Editing a nanobody against a HicA family toxin

The target is a type II toxin-antitoxin system HicA family toxin from a Planctomycetota bacterium.

Target sequence: MSKGRGIPSLKLRSILKVLTAAGFIPLRTRGSHTFFHHPDCRRLTVSLHPSAEAGPPIVKKIIRDAGLTEAQFLELL

Starting nanobody binder, numbered sequentially rather than by an antibody scheme: QVQLQESGGGLVQAGSSLRLACAATGSDFYIEFSGWYRQAPGKQRGMVAIIKDKGKILYADSVKGRFTISRDNAKNTVYLQMNSLKPEDTATYYCHALMLGNSDDSDDFELYWGQGTQVTVSS

Here is the predicted structure of the unmutated complex.
Amino acid sequence: MSKGRGIPSLKLRSILKVLTAAGFIPLRTRGSHTFFHHPDCRRLTVSLHPSAEAGPPIVKKIIRDAGLTEAQFLELL
Amino acid sequence: QVQLQESGGGLVQAGSSLRLACAATGSDFYIEFSGWYRQAPGKQRGMVAIIKDKGKILYADSVKGRFTISRDNAKNTVYLQMNSLKPEDTATYYCHALMLGNSDDSDDFELYWGQGTQVTVSS
């Protein structure tokens, strides 16, 4: 868990853990795309190779696309 | 190579119980997230229950109070205990799992759907 107050760089592994903790279900992959559905009908696609790290701008986009606040996301790390 | 093995389906009378199991085989992975989905003829596949490695459990409203999802981390197995079965529970039940490599540094993950097991509940 990051000690800083900003959004950290993250590997896909960490993003998968947070999104599943938020209720998103990873249903399938195609190439570097992982497709998520939420029981409340939200949908999300994350495009990141498993070995790559997403920098803060990419992580912030994922947070927005997931409908989370940054505080909510950081609590689930 | 990781594989999921489903078991426990069958034909039962209304009011009966069944226990489904979904066992992951493979030494380098653990179940981070898993769940059960079901599909009746003519319907889309729907979530029944999900469980995450560290705690959160979610049920479809139609099964709350009757179904219990649980896991045995030592056996890498997820269970669905189905009590008070009703004819509307008749469906093919699919196990679904996100498997992560055991090391925090691992880039490996696998996303699986089981082949499905039939549950039929007669009136």
């Amino acid at each position: 868990m990051s000690k800083g107050r900003g959004i950290p760089s993250l590997k896909l592994r960490s993003i998968l853990k947070v999104l599943t903790a938020a209720g998103f279900i990873p249903l399938r992959t195609r190439g570097s795309h992982t497709f998520f559905h939420h029981p409340d009908c939200r949908r999300l696609t994350v495009s990141l190779h498993p070995s790559a790290e997403a920098g803060p701008p990419i992580v912030k986009k994922i947070i927005r696309d997931a409908g989370l606040t940054e505080a909510q996301f950081l609590e689930l790390l | 190579q990781v594989q999921l093995q489903e078991s426990g389906g069958g034909l039962v009378q209304a009011g009966s119980s069944l226990r489904l199991a979904c066992a992951a085989t493979g030494s380098d992975f653990y179940i981070e997230f898993s769940g059960w989905y079901r599909q009746a003829p003519g319907k889309q596949r729907g979530m029944v229950a999900i469980i995450k490695d560290k705690g959160k459990i979610l049920y479809a409203d139609s099964v709350k109070g009757r179904f219990t999802i649980s896991r045995d981390n030592a056996k890498n197995t997820v269970y669905l205990q189905m009590n008070s079965l009703k004819p509307e529970d008749t469906a093919t039940y699919y196990c679904h799992a996100l498997m992560l490599g055991n090391s925090d540094d691992s880039d490996d993950f696998e996303l699986y759907w089981g082949q499905g097991t039939q549950v039929t509940v007669s009136s």

Every structure and binding outcome here comes from computation, not from experiment.

What is the expected binding outcome of editing the binder with H96Y+D107L+F109S?

Result: Probably much diminished binding. In the starting binder, H96 hydrogen-bonds to the backbone of target P26, D107 forms a salt bridge with target K11, and F109 rests against target L12, L16, T29 and P50. The variant cannot be placed reliably, but losing both a charge pair and a large hydrophobic ring is plausibly costly.

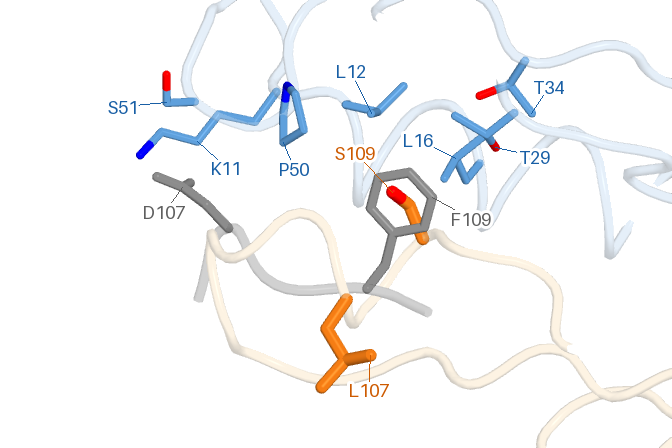
F109S and D107L near target K11, L12, L16 and P50, with old side chains gray, new ones orange and target residues blue. In every panel, a dashed line is a polar contact in that particular model; the text follows the consensus of the predictions, so the two can differ.

Would K52T+L100I be a gain or a loss for binding to the target?

Result: A predicted loss. Binder K52 lies against target T20 and A21, and binder L100 against R13 and K17 on the same target helix. Both replacements branch close to the backbone, which could alter the fit, but there is no dependable pose to explain the decline.

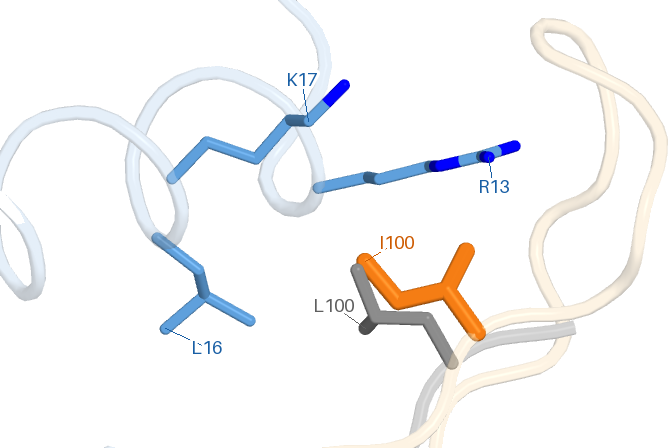
L100I beside target R13, L16 and K17.

Imagine a binder that differs from the best design so far only by Y30R+L58M+L111P. How would its affinity compare?

Result: Much lower predicted affinity. Before the edits, binder Y30 hydrogen-bonds to target K17, L58 touches target P39, and L111 lies along target P26 to R28. The new pose is uncertain. Arginine may be repelled by the target's lysine, and proline may distort the binder's CDR3 loop.

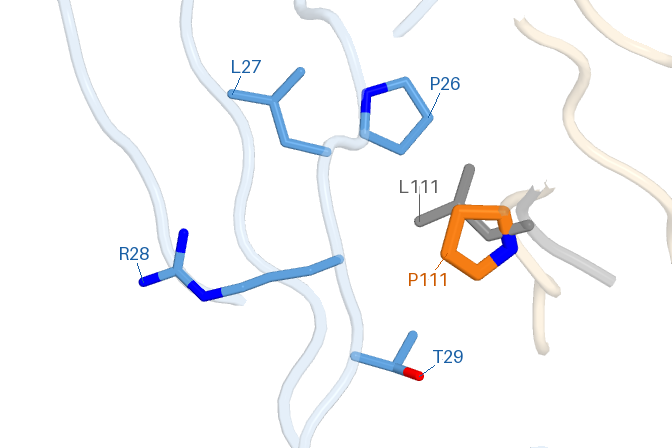
L111P overlaid on the earlier pose, near target P26, L27 and R28.

What happens to binding in the H96M+D107N variant?

Result: It likely drops sharply, and no convincing complex emerges. Methionine cannot reproduce histidine's hydrogen bond to target P26, and asparagine lacks the charge that pairs with target K11. Either edit could be responsible.

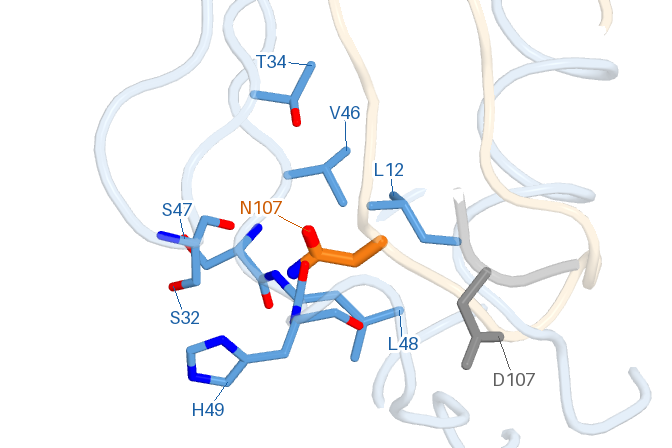
D107N overlaid on the earlier pose, near target L12, T34 and L48.

True or false: with K52E+H96F, the binder no longer binds as well as the best design so far.

Result: True; it is predicted to bind far less well. The edits reverse the charge beside target T20 and A21 and replace the polar ring beside target P26 and L27 with a larger, nonpolar one. Without a reliable pose, the effects of charge and crowding remain guesses.

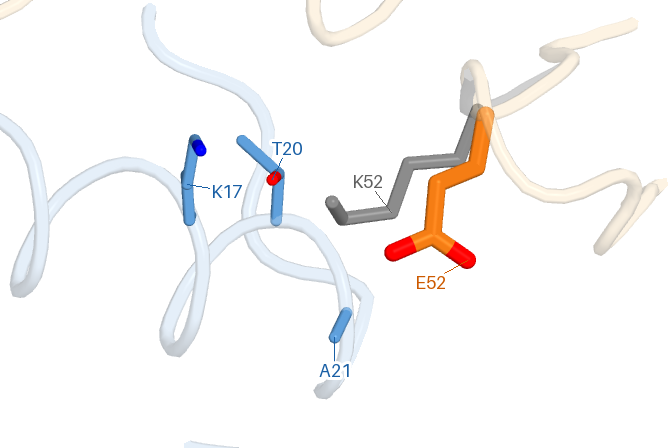
K52E overlaid on the earlier pose, near target K17, T20 and A21.

What is the expected binding outcome of K52T+L58F+S103D?

Result: Probably improved binding, and all three edits carry forward. Binder F58 keeps the contact with target P39 and also reaches target G23. T52 only grazes target T20, D103 loses its predecessor's backbone hydrogen bond to target R13, and binder Y37 leaves target I25. The broader ring may supply the gain, though no edit is isolated. K52T, earlier part of a loss, is evidently acceptable in this company.

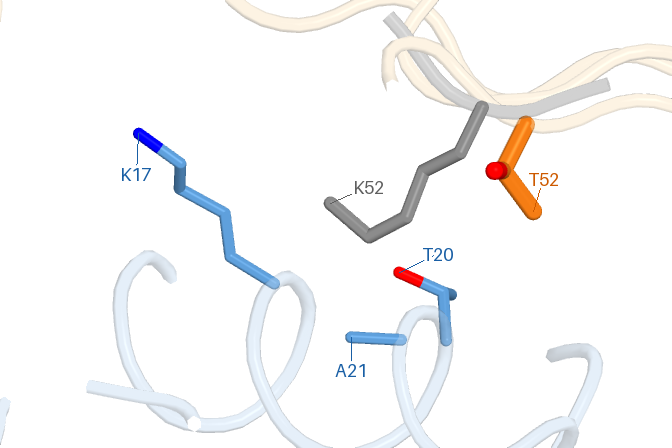
K52T beside target K17, T20 and A21.

Would Y30Q+S106D+L111Y be a gain or a loss for binding?

Result: A large predicted loss, with no trustworthy pose. Beforehand, binder Y30 and S106 only brush the target around R13, while L111 sits against target P26, L27 and R28. A bulky tyrosine may fit poorly along that strand, although the other edits could contribute.

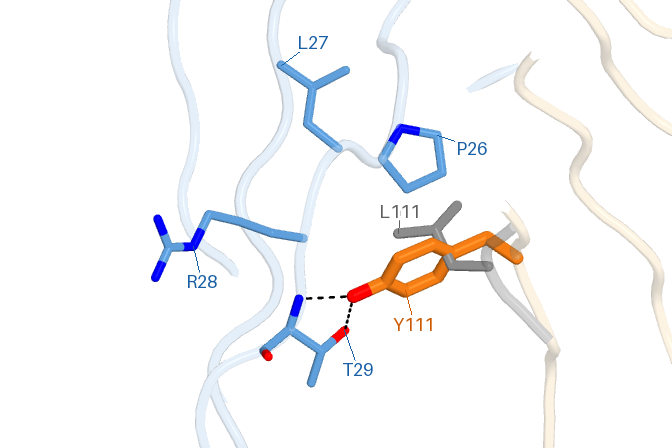
L111Y beside target P26, L27 and R28.

Suppose the best design so far changes only by F33L+D53S. How would its affinity compare?

Result: Higher predicted affinity, so both edits stay. Binder L33 retains target T20 and I25 but gives up target P26, which binder L98 now contacts. Neither aspartate nor serine at binder position 53 touches the target steadily. The smaller residue at 33 may let its neighbours settle better, or D53S may act indirectly.

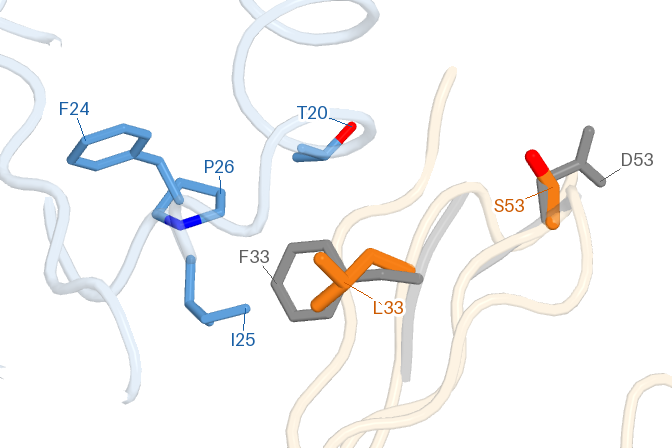
F33L and D53S, shown with target T20, I25 and P26.

What happens to binding in the H96P+L98M variant?

Result: It likely falls a long way. Binder P96 loses histidine's hydrogen bond to target P26 and its contact with target L27, while M98 keeps target P26 but loses L16. Binder L33, F109 and L111 also shed contacts, though Y37 and T52 gain some. Such widespread changes suggest a disturbance at the base of CDR3.

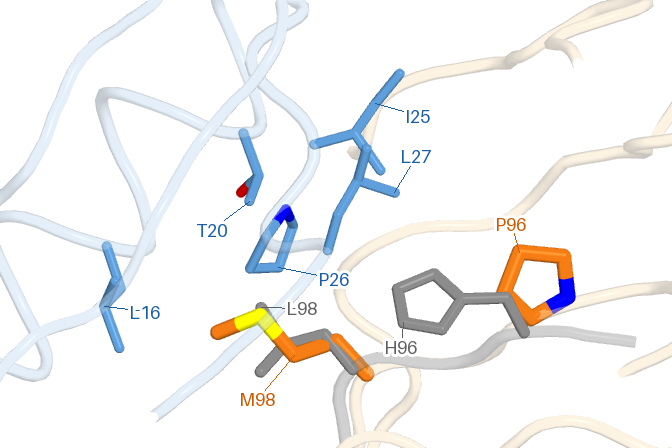
H96P and L98M near target L16, P26 and L27.

True or false: Y30W+G101L+F109Y binds less well than the best design so far.

Result: True, by a wide predicted margin. Binder Y30 has only a glancing contact, but the backbone of G101 hydrogen-bonds to target R13, and F109 nestles among target L12, L16, T29 and P50. The variant has no clear pose. An added hydroxyl may suit that largely nonpolar patch poorly, or leucine may reshape the loop.

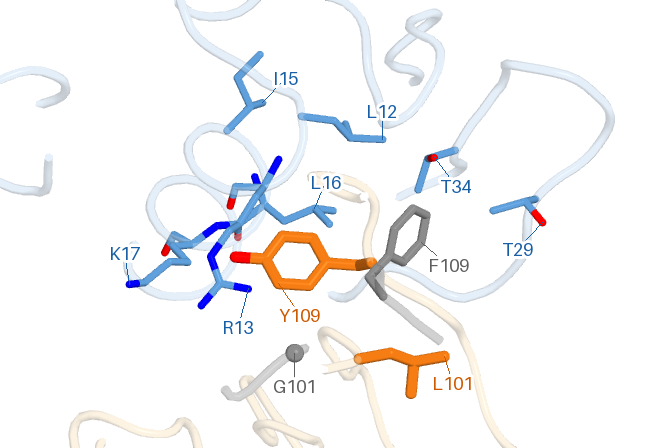
F109Y and G101L overlaid on the earlier pose, near target L12, R13 and L16.

What binding outcome is expected from Y30E+D108E+F109S?

Result: Probably far weaker binding, with the placement unresolved. Binder Y30 and D108 merely skim the target near R13, whereas F109 covers a hydrophobic patch that serine cannot fill. That makes F109S the leading suspect.

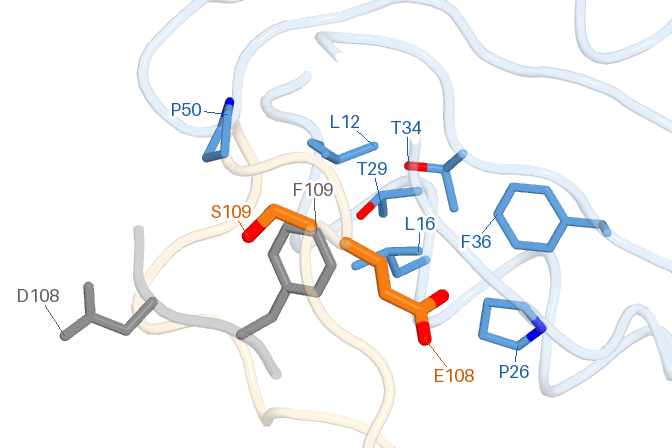
F109S and D108E overlaid on the earlier pose, near target L12, L16 and P50.

Would Y30S+F58Y be a gain or a loss for binding?

Result: A predicted loss. Binder Y58 touches target G23 and P39 just as phenylalanine does, while S30 loses tyrosine's faint contact with target R13 and K17. Elsewhere, binder L98 leaves target L16, and binder D104 loses a salt bridge to target R13, so the cost may be indirect.

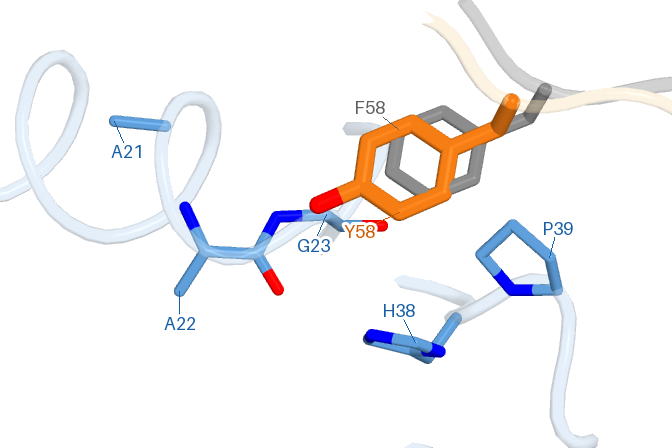
F58Y beside target G23, H38 and P39.

Imagine the best design so far with only D107N+F109S added. How would its affinity compare?

Result: Much lower modelled affinity, and no credible pose. The edits remove the charge facing target K11 and the ring against target L12 and L16. Binder H96 is untouched here, so changing positions 107 and 109 together is enough for a large loss.

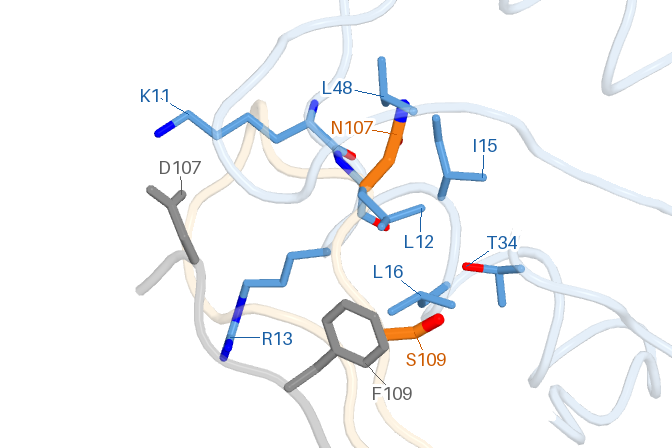
F109S and D107N overlaid on the earlier pose, near target K11, L12 and L16.

What happens to binding in the E32L+L111S variant?

Result: It likely goes up, and both edits are kept. Binder L32 holds the contact with target K17 and adds T20, perhaps because leucine suits the hydrocarbon parts of those side chains. Binder Y30, I50 and T52 gain contacts with target K17, P39 and T20, respectively. Meanwhile, S111 releases target P26 and R28, L33 and Y37 leave target I25 and L27, and H96 loses its hydrogen bond. The binder seems to trade contact with the strand for contact with the helix.

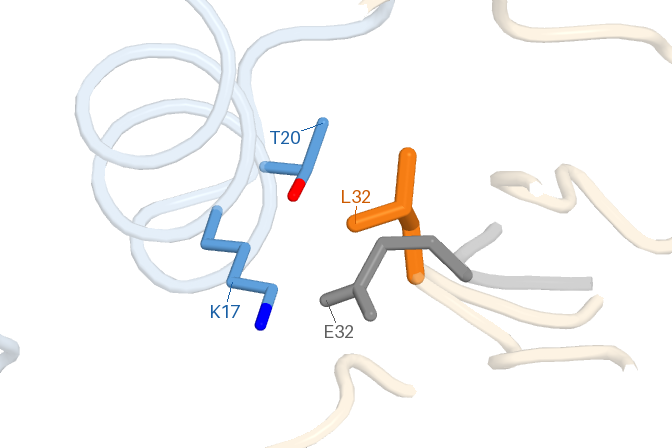
E32L beside target K17 and T20.

True or false: with T52W+S106Q+D107Y, binding falls below that of the best design so far.

Result: True; it is predicted to fall far below. By now binder T52 touches target T20 and hydrogen-bonds to the backbone of target A21, the backbone of S106 bonds to target R13, and D107 lies against target L12 and R13. Larger side chains may crowd these sites, though no reliable pose confirms it.

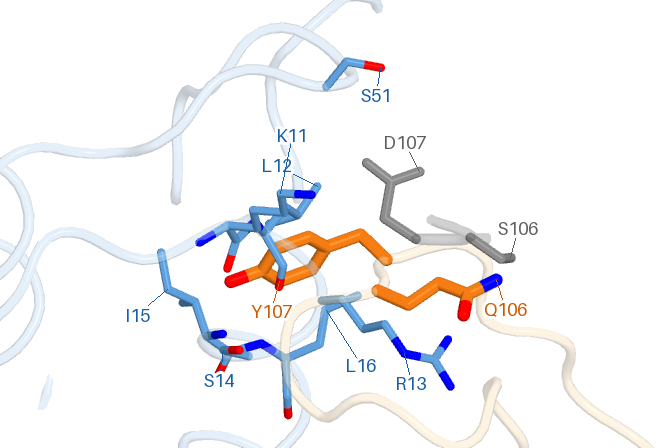
D107Y and S106Q overlaid on the earlier pose, near target K11, L12 and R13.

What is the expected binding outcome of T52I+D105W+F109V?

Result: Probably greatly diminished binding, with an uncertain pose. Each edit removes something plausibly useful: the hydroxyl of binder T52 beside target A21, the salt bridge from D105 to target K11, and the F109 ring against target L16, P26 and T34.

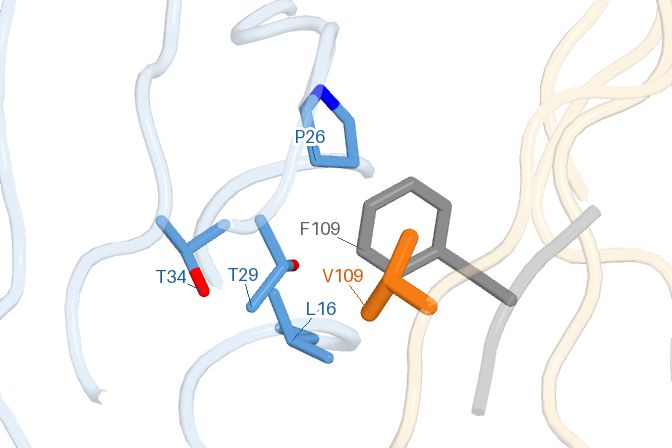
F109V beside target L16, P26 and T34.

Would K54V+F58I+G101P be a gain or a loss for binding?

Result: A predicted gain, and all three edits carry forward. Binder V54 keeps target A21 and L76, and P101 keeps the backbone hydrogen bond to target R13. I58 holds only target P39, giving up A22, G23 and H38, and binder I50 leaves P39. However, binder L33 regains target I25, F109 adds target L27, and the D107 backbone bonds to target R28. Proline may steady the loop, and valine may suit its nonpolar neighbours, but neither is tested alone.

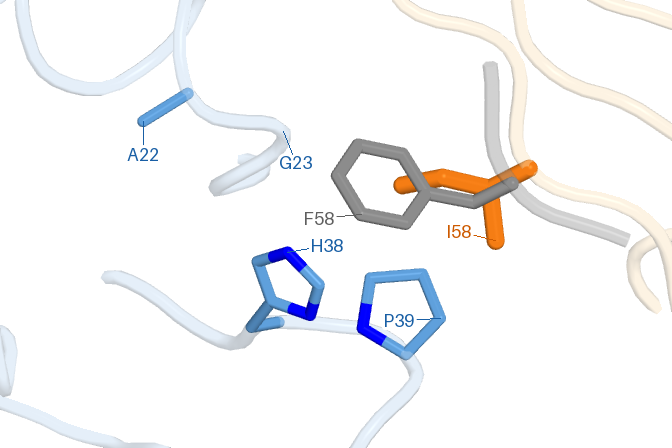
F58I near target A22, G23, H38 and P39.

Suppose the best design so far changes only by I58Y+N102Y+D108Y. How would its affinity compare?

Result: Lower predicted affinity. Binder Y58 touches more of the target and adds hydrogen bonds to target H38 and the A22 backbone. Position 102 still only grazes target R13, and 108 loses its faint contact with target R28. Binder I50 regains target P39, but L33 leaves target I25, K56 leaves target A22, and D103 loses its backbone bond to target R13. These losses may outweigh the local gains.

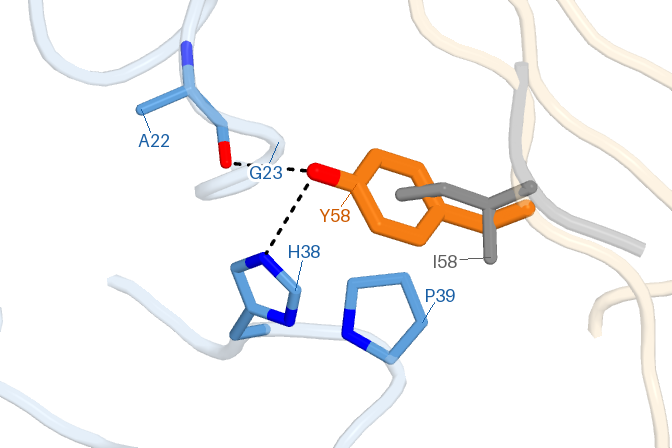
I58Y near target A22, G23, H38 and P39.

What happens to binding in the Y30F+L100Q variant?

Result: It likely declines steeply, leaving no dependable pose. Binder Y30 rests on target K17, and L100 on target R13 and K17. Polar glutamine may cover the hydrocarbon stems of those residues less well than leucine, though the missing tyrosine hydroxyl could also matter.

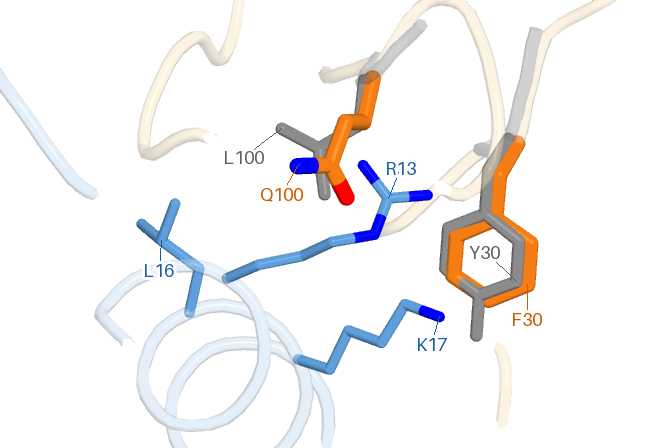
L100Q and Y30F overlaid on the earlier pose, near target R13, L16 and K17.

The best design overall carries E32L+F33L+K52T+D53S+K54V+L58I+G101P+S103D+L111S. Its interface is modelled with confidence, and it is predicted to bind far better than the starting nanobody.

Final sequence: QVQLQESGGGLVQAGSSLRLACAATGSDFYILLSGWYRQAPGKQRGMVAIITSVGKIIYADSVKGRFTISRDNAKNTVYLQMNSLKPEDTATYYCHALMLPNDDDSDDFESYWGQGTQVTVSS

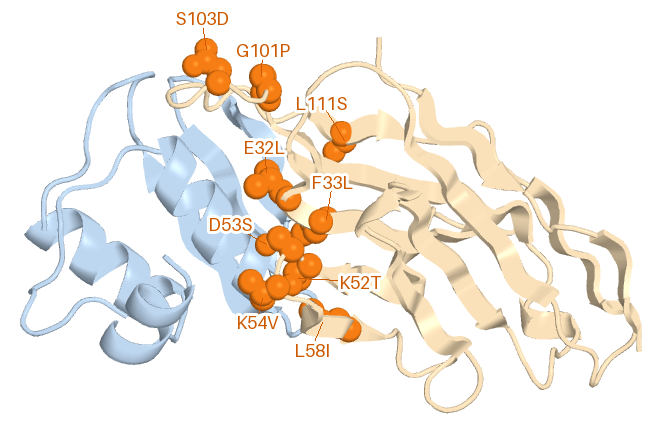
The whole final complex, with the target pale blue, the binder pale orange and side chains that differ from the start as orange spheres.

The predictions favor compact, mostly nonpolar side chains along the target helix from R13 to A22. Binder leucines at 32, 33 and 100 and valine at 54 provide these, with Y30 against target K17 and T52 adding a hydrogen bond. Binder I50 covers target I25, while M47 and I58 meet target P39. In CDR3, the predictions favor phenylalanine at 109 against target L16, P26 to R28 and T34, with binder L98 also on P26. They also favor a loop that offers backbone hydrogen bonds to target R13 from positions 101, 103 and 106, an aspartate at 105 for target K11, and another aspartate at 107.

What to avoid is less certain, because every variant combines edits. The predictions disfavor every variant that replaces binder Y30, H96, L100, D107 or F109, even though the H96 hydrogen bond itself appears dispensable. They also disfavor those with glutamate, isoleucine or tryptophan at 52, tyrosine at 58, or proline or tyrosine at 111, where a small serine is accepted. Overall, they favor keeping the F109 ring and refining the fit along the helix over adding bulk.